An exposed phenylalanine ends the chain of the DUF433 domain-containing protein that served as the target here. It sits at the edge of a site formed by a helix, a neighbouring loop and short stretches of strand, where hydrophobic side chains mingle with charged ones. The binder was a helical minibinder of 68 residues.

Target sequence: MIIKTEQVKLVLYNTALTGYFLEKSGIGISRQAISQLRNKGEENFEKLPLETVMKVQKWIDEGNYKFSYDYENIIANLEDDIEDGNVSDKIYVLRDAFDERLGFAPILGYYVSLDDVAEGDTVQEMSVEIALREMKTFNEIF

Starting binder sequence: SNSEEREKIIEELLQQVFDSSEELIQIFKKMDEAIKTGGSKEEVEELDSQIEITLAKIVSLLQELAKQ

Folding the sequences together gives this model.
Amino acid sequence: MIIKTEQVKLVLYNTALTGYFLEKSGIGISRQAISQLRNKGEENFEKLPLETVMKVQKWIDEGNYKFSYDYENIIANLEDDIEDGNVSDKIYVLRDAFDERLGFAPILGYYVSLDDVAEGDTVQEMSVEIALREMKTFNEIF
Amino acid sequence: SNSEEREKIIEELLQQVFDSSEELIQIFKKMDEAIKTGGSKEEVEELDSQIEITLAKIVSLLQELAKQ
């Protein structure tokens, strides 16, 4: 296991991730313990037990939290492709696993041509305008 | 107890986030279909209005969850 402290801090101190959600998702830390460490503040991160930090990293490594529905990089790349004339009105969107918080599978990336799609990947043909609208709408919610 | 009541409130709010997010994706799907089929300006404007309403609902739900 490699501990990535910036990832651990993002999970522990992101108040949009409720203690209830973390506990129910199997992080192995009670919501009361999460509340207590949040009340002490991020400046006390170095005082946390190693076991606590390892539990968070394990939970992350198991794929239980994606660090971003921050589509900023995907949006910027798509806007660059539009400006460069590499795409017209449609793209082929690759979606991630179903997100049980949202009731749908968030966008993971896109291809400009079906010829570029990796074998075994399933893609959704979407209007560029709608793909951008979805990403921009959800970019700041989660 | 207060803890059990809070848990019920949280579960209800999480379900509403799920339902509202799923609804928002269906609205985007309808807009995509309307664009592809040359749907009326009025149809697209109505769907756009529904997006704003549903988004505002999701933001409100998330703010309520943060209070828990």
């Amino acid at each position: 296991m490699i501990i990535k402290t910036e990832q651990v801090k993002l999970v522990l101190y992101n108040t949009a991730l409720t203690g209830y959600f973390l506990e129910k998702s199997g992080i192995g830390i009670s919501r009361q313990a999460i509340s207590q460490l949040r009340n002490k503040g991020e400046e006390n991160f170095e005082k946390l037990p190693l076991e606590t930090v390892m539990k968070v990293q394990k939970w992350i490594d198991e794929g239980n939290y994606k660090f971003s529905y921050d589509y900023e990089n995907i949006i910027a790349n798509l806007e660059d492709d539009i400006e460069d004339g590499n795409v017209s009105d449609k793209i082929y969107v690759l979606r991630d696993a179903f997100d049980e918080r949202l009731g749908f599978a968030p966008i993971l990336g896109y291809y400009v041509s079906l010829d570029d799609v990796a074998e075994g990947d399933t893609v959704q043909e979407m209007s560029v305008e709608i793909a951008l609208r979805e990403m921009k709408t959800f970019n700041e919610i989660f | 107890s207060n803890s059990e009541e809070r848990e019920k409130i949280i579960e209800e709010l999480l379900q509403q986030v799920f339902d509202s997010s799923e609804e928002l994706i269906q609205i985007f799907k309808k807009m995509d279909e309307a664009i592809k089929t040359g749907g009326s300006k009025e149809e697209v404007e109505e769907l756009d209005s529904q997006i704003e309403i549903t988004l505002a609902k999701i933001v409100s739900l998330l703010q309520e969850l943060a209070k828990q």

All structures and effects described here were computed, and none was confirmed by experiment.

In the starting model, the binder's first helix ran past target Tyr20 and Arg31, along the loop from Phe98 to Phe104, and onto the target helix spanning Ile130 to Ile141. The binder's second helix lay against that same target helix. Each round made one or two mutations in the current lead, meaning the best binder so far, and was judged against it.

Round 1 put phenylalanine in place of Ile25, a first-helix residue that rested on target Phe104, Glu134 and Phe138. The variant came out ahead in the prediction and became the current lead. The ring kept Phe104 and Glu134, left Phe138 and reached target Arg95. A flat aromatic face probably suited this spot because it can lie against both another ring and an arginine.

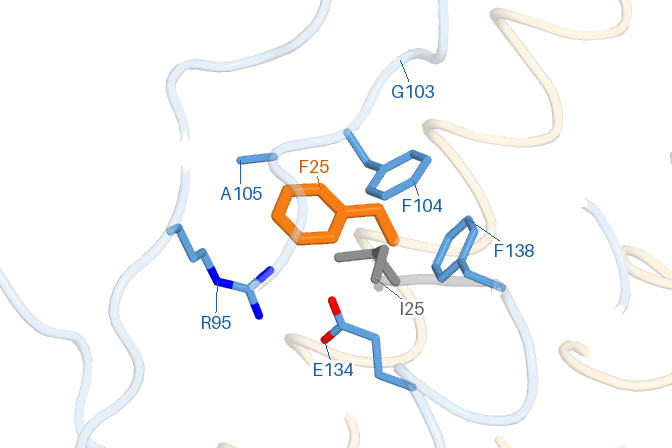
Phenylalanine (orange) in place of Ile25 (gray), with target residues including Arg95, Phe104, Glu134 and Phe138 in blue. The close-ups each come from a single predicted structure, whose polar contacts are dashed; a bond that most other predictions lack is treated as absent in the text.

Round 2 tried lysine in place of Glu22, which in the current lead touched Gly103 of the target loop. The modelled interaction got weaker. Lysine still met Gly103, but binder Phe18 lost target Phe98, Glu100 and Gly103. A positive charge may have been unwelcome beside a loop that carries Arg101, unsettling the packing nearby.

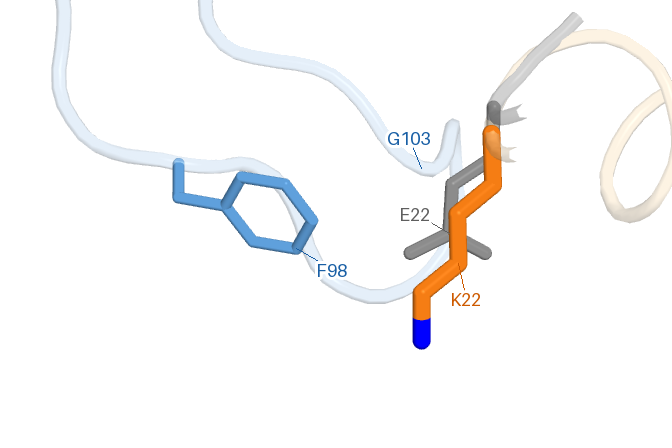
Lysine in place of Glu22 near target Phe98 and Gly103, with the old binder laid onto the new pose.

Round 3 combined lysine in place of Ile58, which touched target Ile141 from the second helix, with tyrosine in place of Gln68, the terminal residue, which had no regular partner. The pair was predicted to destabilize the complex. Lys58 stayed against Ile141, Tyr68 found no lasting contact, and binder Arg6 came close to target Arg31. A charge on a hydrophobic patch or repulsion between the arginines could have been responsible.

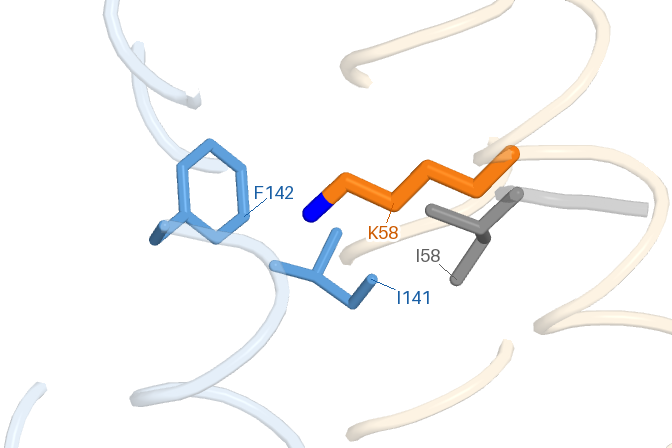
Lysine in place of Ile58, beside target Ile141 and Phe142.

In round 4, leucine in place of Glu22, next to target Gly103, accompanied leucine in place of Met31, which lay on target Ile130. The modelled interaction got stronger, and both mutations passed into the current lead. Leu22 touched target Phe98 and Gly103 and formed a backbone hydrogen bond with the latter, while Leu31 kept Ile130. Binder Phe25 moved off target Glu134. Hydrophobic cover for Phe98 was a plausible benefit, although neither mutation was tested alone.

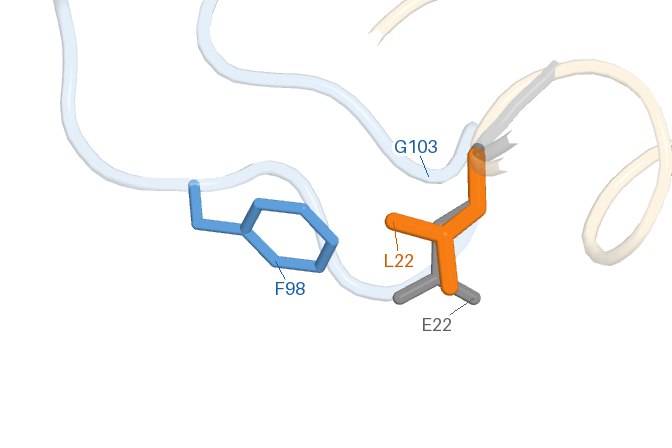
Leucine in place of Glu22 near target Phe98 and Gly103, with the old binder laid onto the new pose.

Round 5 introduced alanine in place of Phe18 and glycine in place of Phe25. The first ring had touched target Phe98, Glu100, Leu102 and Gly103, and the second by now met Arg95, Phe98, Phe104 and Ala105. This variant came out far behind in the prediction. Ala18 reached only target Arg101 and Leu102, and Gly25 merely grazed Phe138. Much of the loop was left uncovered, and glycine may also have loosened the binder helix.

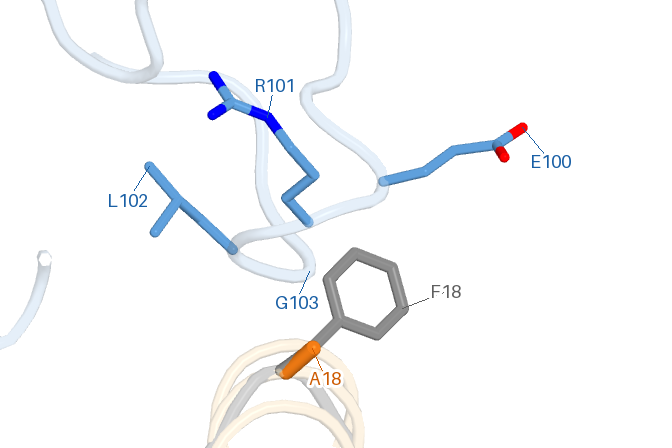
Alanine in place of Phe18 near target Glu100 to Gly103, with the old binder laid onto the new pose.

Round 6 tested isoleucine in place of Phe25, returning the starting residue to the position facing target Arg95, Phe98, Phe104 and Ala105. The modelled interaction got much weaker. Isoleucine settled on target Phe104, Glu134 and Phe138 and missed the ring's other partners. As in round 1, the short, branched side chain seemed unable to span the gap to Arg95.

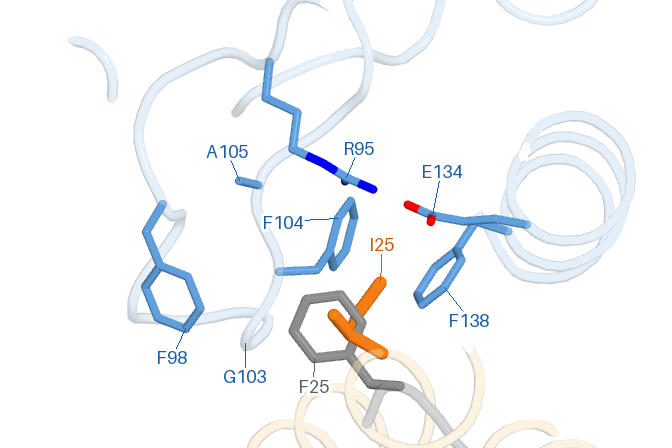
Isoleucine in place of Phe25, among target Arg95, Phe98, Phe104, Glu134 and Phe138.

Round 7 paired serine in place of Phe28 with tryptophan in place of Leu62. Phe28 had nestled among Arg133, Glu134, Thr137 and Phe138 on the target helix, and Leu62 had touched target Ile141. The mutations were predicted to destabilize the complex greatly. The binder could not be placed reliably, so no new contacts could be read. An emptied pocket, crowding by tryptophan or both may have been the cause.

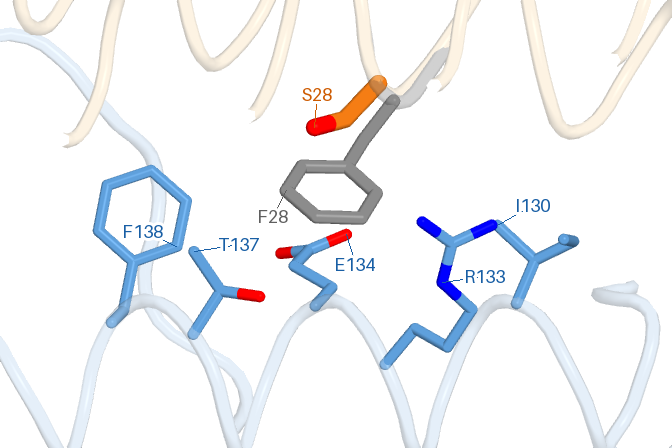
Serine in place of Phe28 near target Arg133, Glu134, Thr137 and Phe138, with the variant laid onto the earlier pose.

Round 8 examined the same pocket on the target helix with a single mutation, glutamate in place of Phe28. The variant fell far behind in the prediction, and its position on the target was again uncertain. This time the loss could be assigned to position 28. Glutamate presumably gave up the ring's packing while bringing a negative charge near target Glu134.

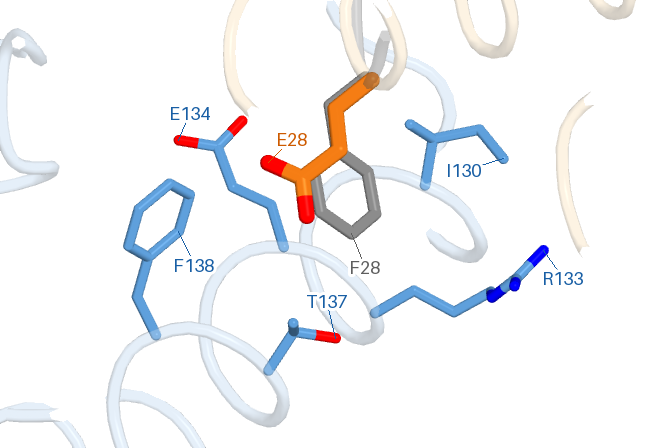
Glutamate in place of Phe28 near target Arg133, Glu134 and Phe138, with the variant laid onto the earlier pose.

Round 9 brought asparagine in place of Ile10, which had no consistent contact in the current lead, and tryptophan in place of Phe25, which lay against target Arg95, Phe98, Phe104 and Ala105. The modelled interaction was essentially unchanged, and the current lead stayed. Asn10 touched target Tyr20, and tryptophan kept the partners of phenylalanine. The site apparently had room for a larger aromatic ring.

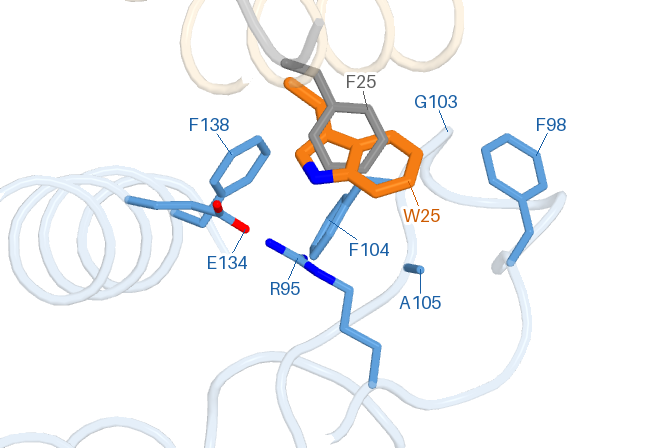
Tryptophan in place of Phe25, among target Arg95, Phe98, Phe104 and Ala105.

Round 10 put glycine in place of Ser21, which formed a hydrogen bond to the backbone of target Leu102. The mutation was predicted to destabilize the complex. Glycine only brushed target Leu102, Gly103 and Phe138, and binder Phe25 lost target Ala105. The serine hydroxyl probably helped hold the loop against the binder, though glycine's low helix propensity could also have mattered.

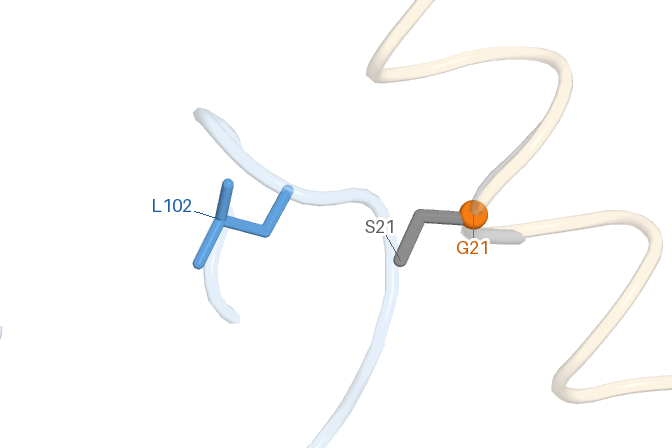
Glycine in place of Ser21 near target Leu102, with the old binder laid onto the new pose.

Round 11 joined tyrosine in place of Leu31, which rested on target Ile130, to tryptophan in place of the unengaged Gln68. The variant came out behind in the prediction. Tyr31 kept Ile130 and formed a hydrogen bond to target Arg133, which also gained a salt bridge from binder Glu52, while Trp68 remained free. These contacts did not explain the result, a reminder that added interactions need not improve a design.

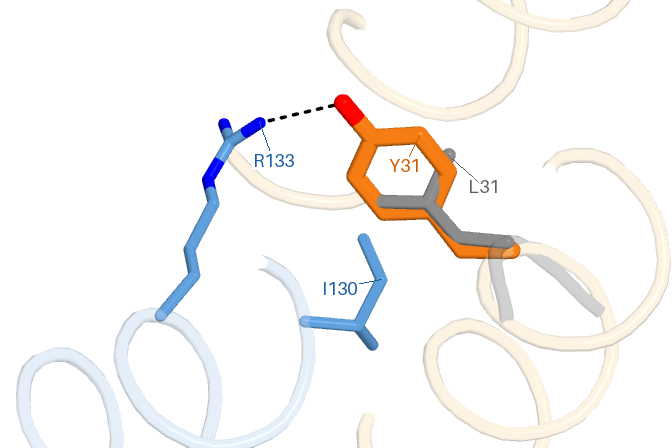
Tyrosine in place of Leu31, beside target Ile130 and Arg133.

Round 12 used asparagine in place of Asp32 and glycine in place of Ala66. Asp32 had touched target Met126 and Ile130 and bonded to the backbone of Ser127, whereas Ala66 had no stable partner. The modelled interaction got far weaker, and no trustworthy arrangement emerged. A neutral amide may have accepted the backbone hydrogen bond less well than a carboxylate, or glycine may have frayed the binder's second helix.

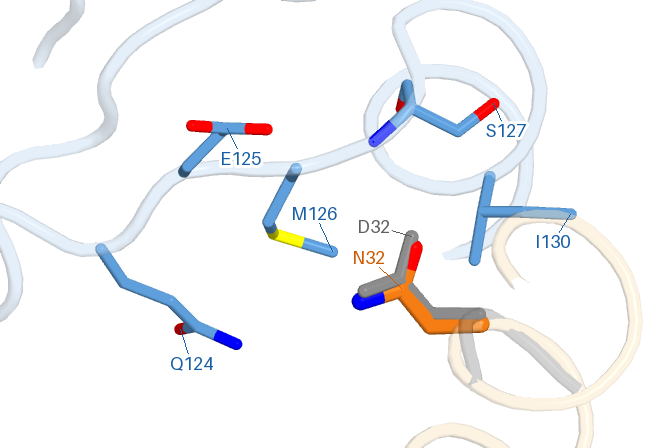
Asparagine in place of Asp32 near target Met126, Ser127 and Ile130, with the variant laid onto the earlier pose.

In round 13, lysine in place of Leu14, then without a steady partner, came with tryptophan in place of Leu24, which touched target Phe138. Together they were predicted to destabilize the complex severely. Lys14 made no lasting contact, while Trp24 spread over target Phe104, Glu134, Thr137, Phe138 and Ile141. Binder Leu22, Phe25 and Phe28 lost target Phe98, Ala105 and Phe138, respectively. The bulky indole may have displaced its neighbours, but a cost from the lysine could not be excluded.

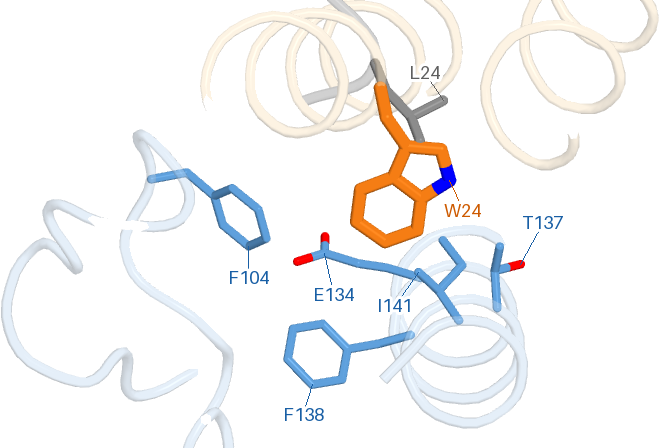
Tryptophan in place of Leu24, among target Phe104, Glu134, Thr137, Phe138 and Ile141.

Round 14 repeated asparagine in place of the unpartnered Ile10, now with leucine in place of Phe25, the ring on target Arg95, Phe98, Phe104 and Ala105. In the prediction this variant came out far behind. Asn10 had no regular contact, and Leu25 met target Phe104, Glu134 and Phe138, as isoleucine had. Binder Phe18 lost target Phe98 and Glu100, and binder Ser21 lost its hydrogen bond. Only position 25 differed from round 9, which suggested that it needed an aromatic ring and that hydrophobicity was insufficient.

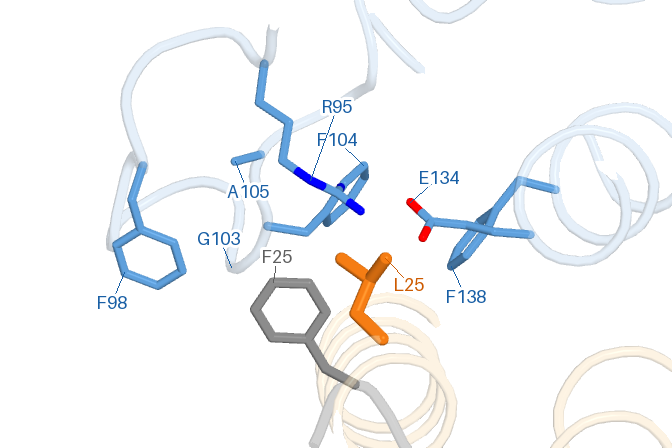
Leucine in place of Phe25, among target Arg95, Phe98, Phe104, Glu134 and Phe138.

Round 15 tried threonine in place of Leu31, over target Ile130. The modelled interaction got much weaker, with no dependable placement of the binder. Threonine is shorter, more polar and less suited to a helix than leucine, so it may have covered Ile130 poorly or disturbed the binder's own fold.

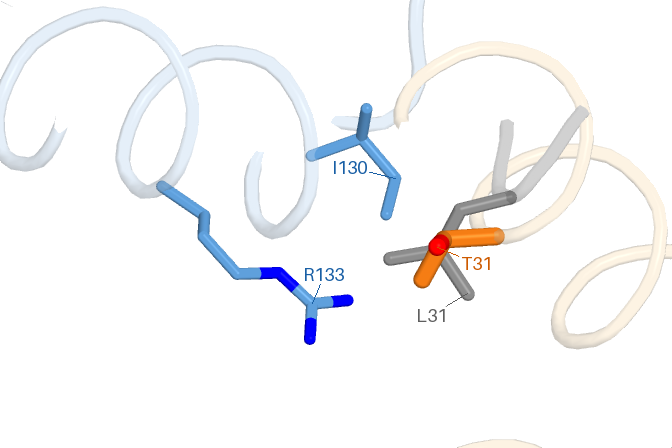
Threonine in place of Leu31, with target Ile130 and Arg133.

Round 16 put lysine in place of Leu55, a second-helix residue lying on target Thr137 and Ile141. The mutation was predicted to stabilize the complex and joined the current lead. Lysine kept both partners and added a salt bridge to target Glu140. Its hydrocarbon stem apparently did the work of leucine while its tip reached an opposite charge, something the lysine at position 58 had not found.

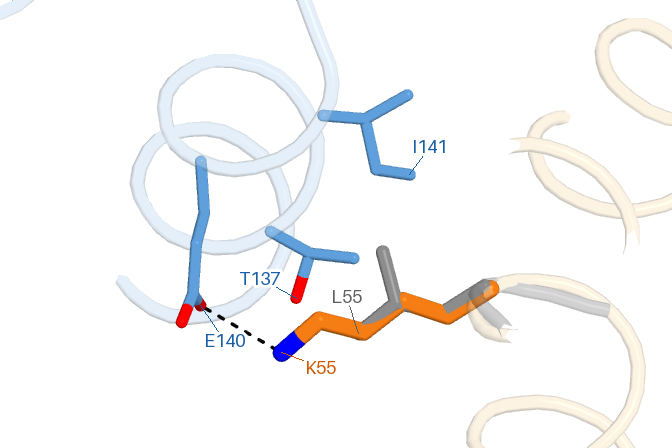
Lysine in place of Leu55, beside target Thr137, Glu140 and Ile141.

Round 17 tested tryptophan in place of Phe18, which covered target Phe98, Glu100, Leu102 and Gly103. The variant came out far behind the current lead in the prediction. Tryptophan gained a hydrogen bond to the backbone of Glu100 but no longer touched Leu102. The larger ring perhaps fitted the loop less snugly, although the contacts changed little for so large an effect.

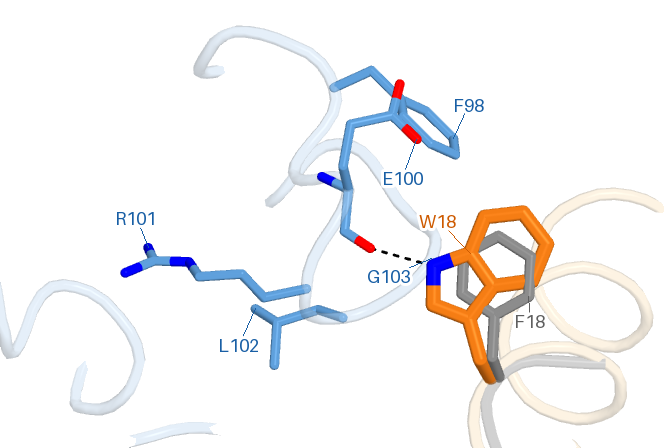
Tryptophan in place of Phe18 near target Phe98, Glu100 and Leu102, with the old binder laid onto the new pose.

Round 18 combined isoleucine in place of Phe25, which faced target Arg95 and the loop, with tyrosine in place of Phe28, which faced target Arg133, Glu134, Thr137 and Phe138. The pair was predicted to destabilize the complex greatly. The binder shifted, with Ile25 back on target Phe104, Glu134 and Phe138, and Tyr28 adding target Ile130 and a hydrogen bond to Thr137. Isoleucine alone had been very costly in round 6, so the effect of tyrosine remained unresolved.

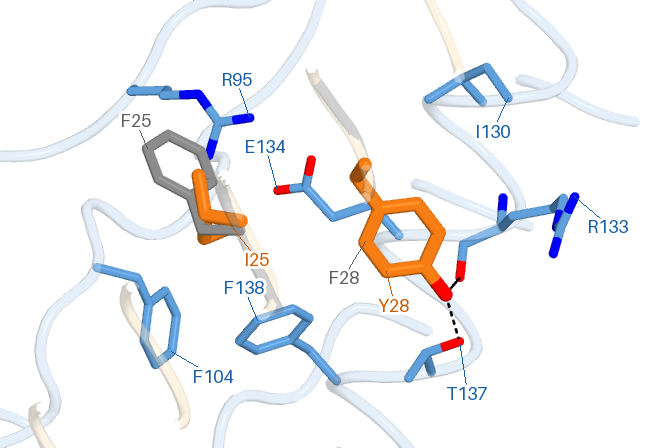
Tyrosine in place of Phe28 and isoleucine in place of Phe25 near target Arg95, Phe104, Thr137 and Phe138, with the old binder laid onto the new pose.

Round 19 introduced serine in place of Ile51, a second-helix residue that only skimmed target Arg133. The variant came out about level in the prediction and was not carried forward. Serine touched Arg133 just as lightly, and binder Phe28 picked up target Ile130. Position 51 seemed too peripheral for this exchange to matter.

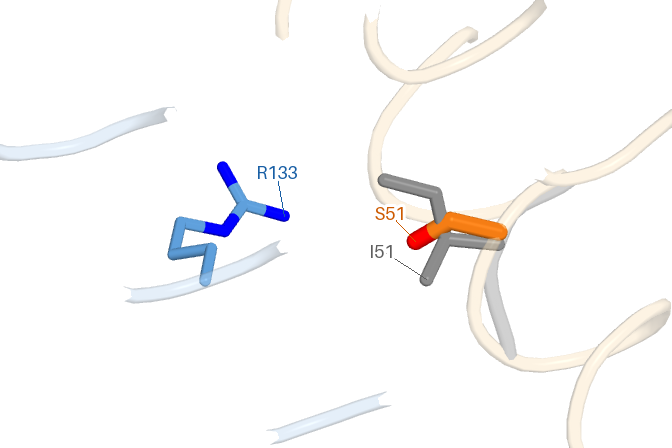
Serine in place of Ile51, beside target Arg133.

The best design overall was that of round 16, which came out far ahead of the start in the prediction and had a confidently modelled interface. It carried leucine in place of both Glu22 and Met31, phenylalanine in place of Ile25 and lysine in place of Leu55.

Final binder sequence: SNSEEREKIIEELLQQVFDSSLELFQIFKKLDEAIKTGGSKEEVEELDSQIEITKAKIVSLLQELAKQ

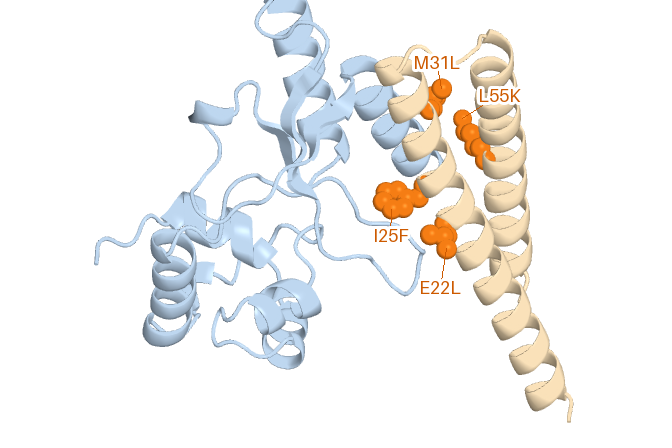
The whole final complex, with the target pale blue, the binder pale orange and the side chains that differ from the start as orange spheres.

Against the target loop, the predictions favored phenylalanine at binder position 18, serine at 21 to bond with the backbone of target Leu102, and an aromatic ring at 25 to reach target Arg95 and Phe104. Against the target helix, they favored phenylalanine at 28 and lysine at 55, paired with target Glu140. Leucines at 22 and 31, covering target Phe98 and Ile130, were favored together. The case for keeping binder Leu24, Asp32 and Ile58 likewise rested on double mutations.

The predictions disfavored aliphatic side chains at 25, glutamate at 28, lysine at 22, glycine at 21, and threonine or tyrosine at 31. Extra bulk was tolerated at 25, but tryptophan fared poorly at 18 and possibly at 24. Overall, they favored a binder with closely fitted hydrophobic side chains along its first helix, and with polar groups placed where the target offered a backbone partner or an opposite charge.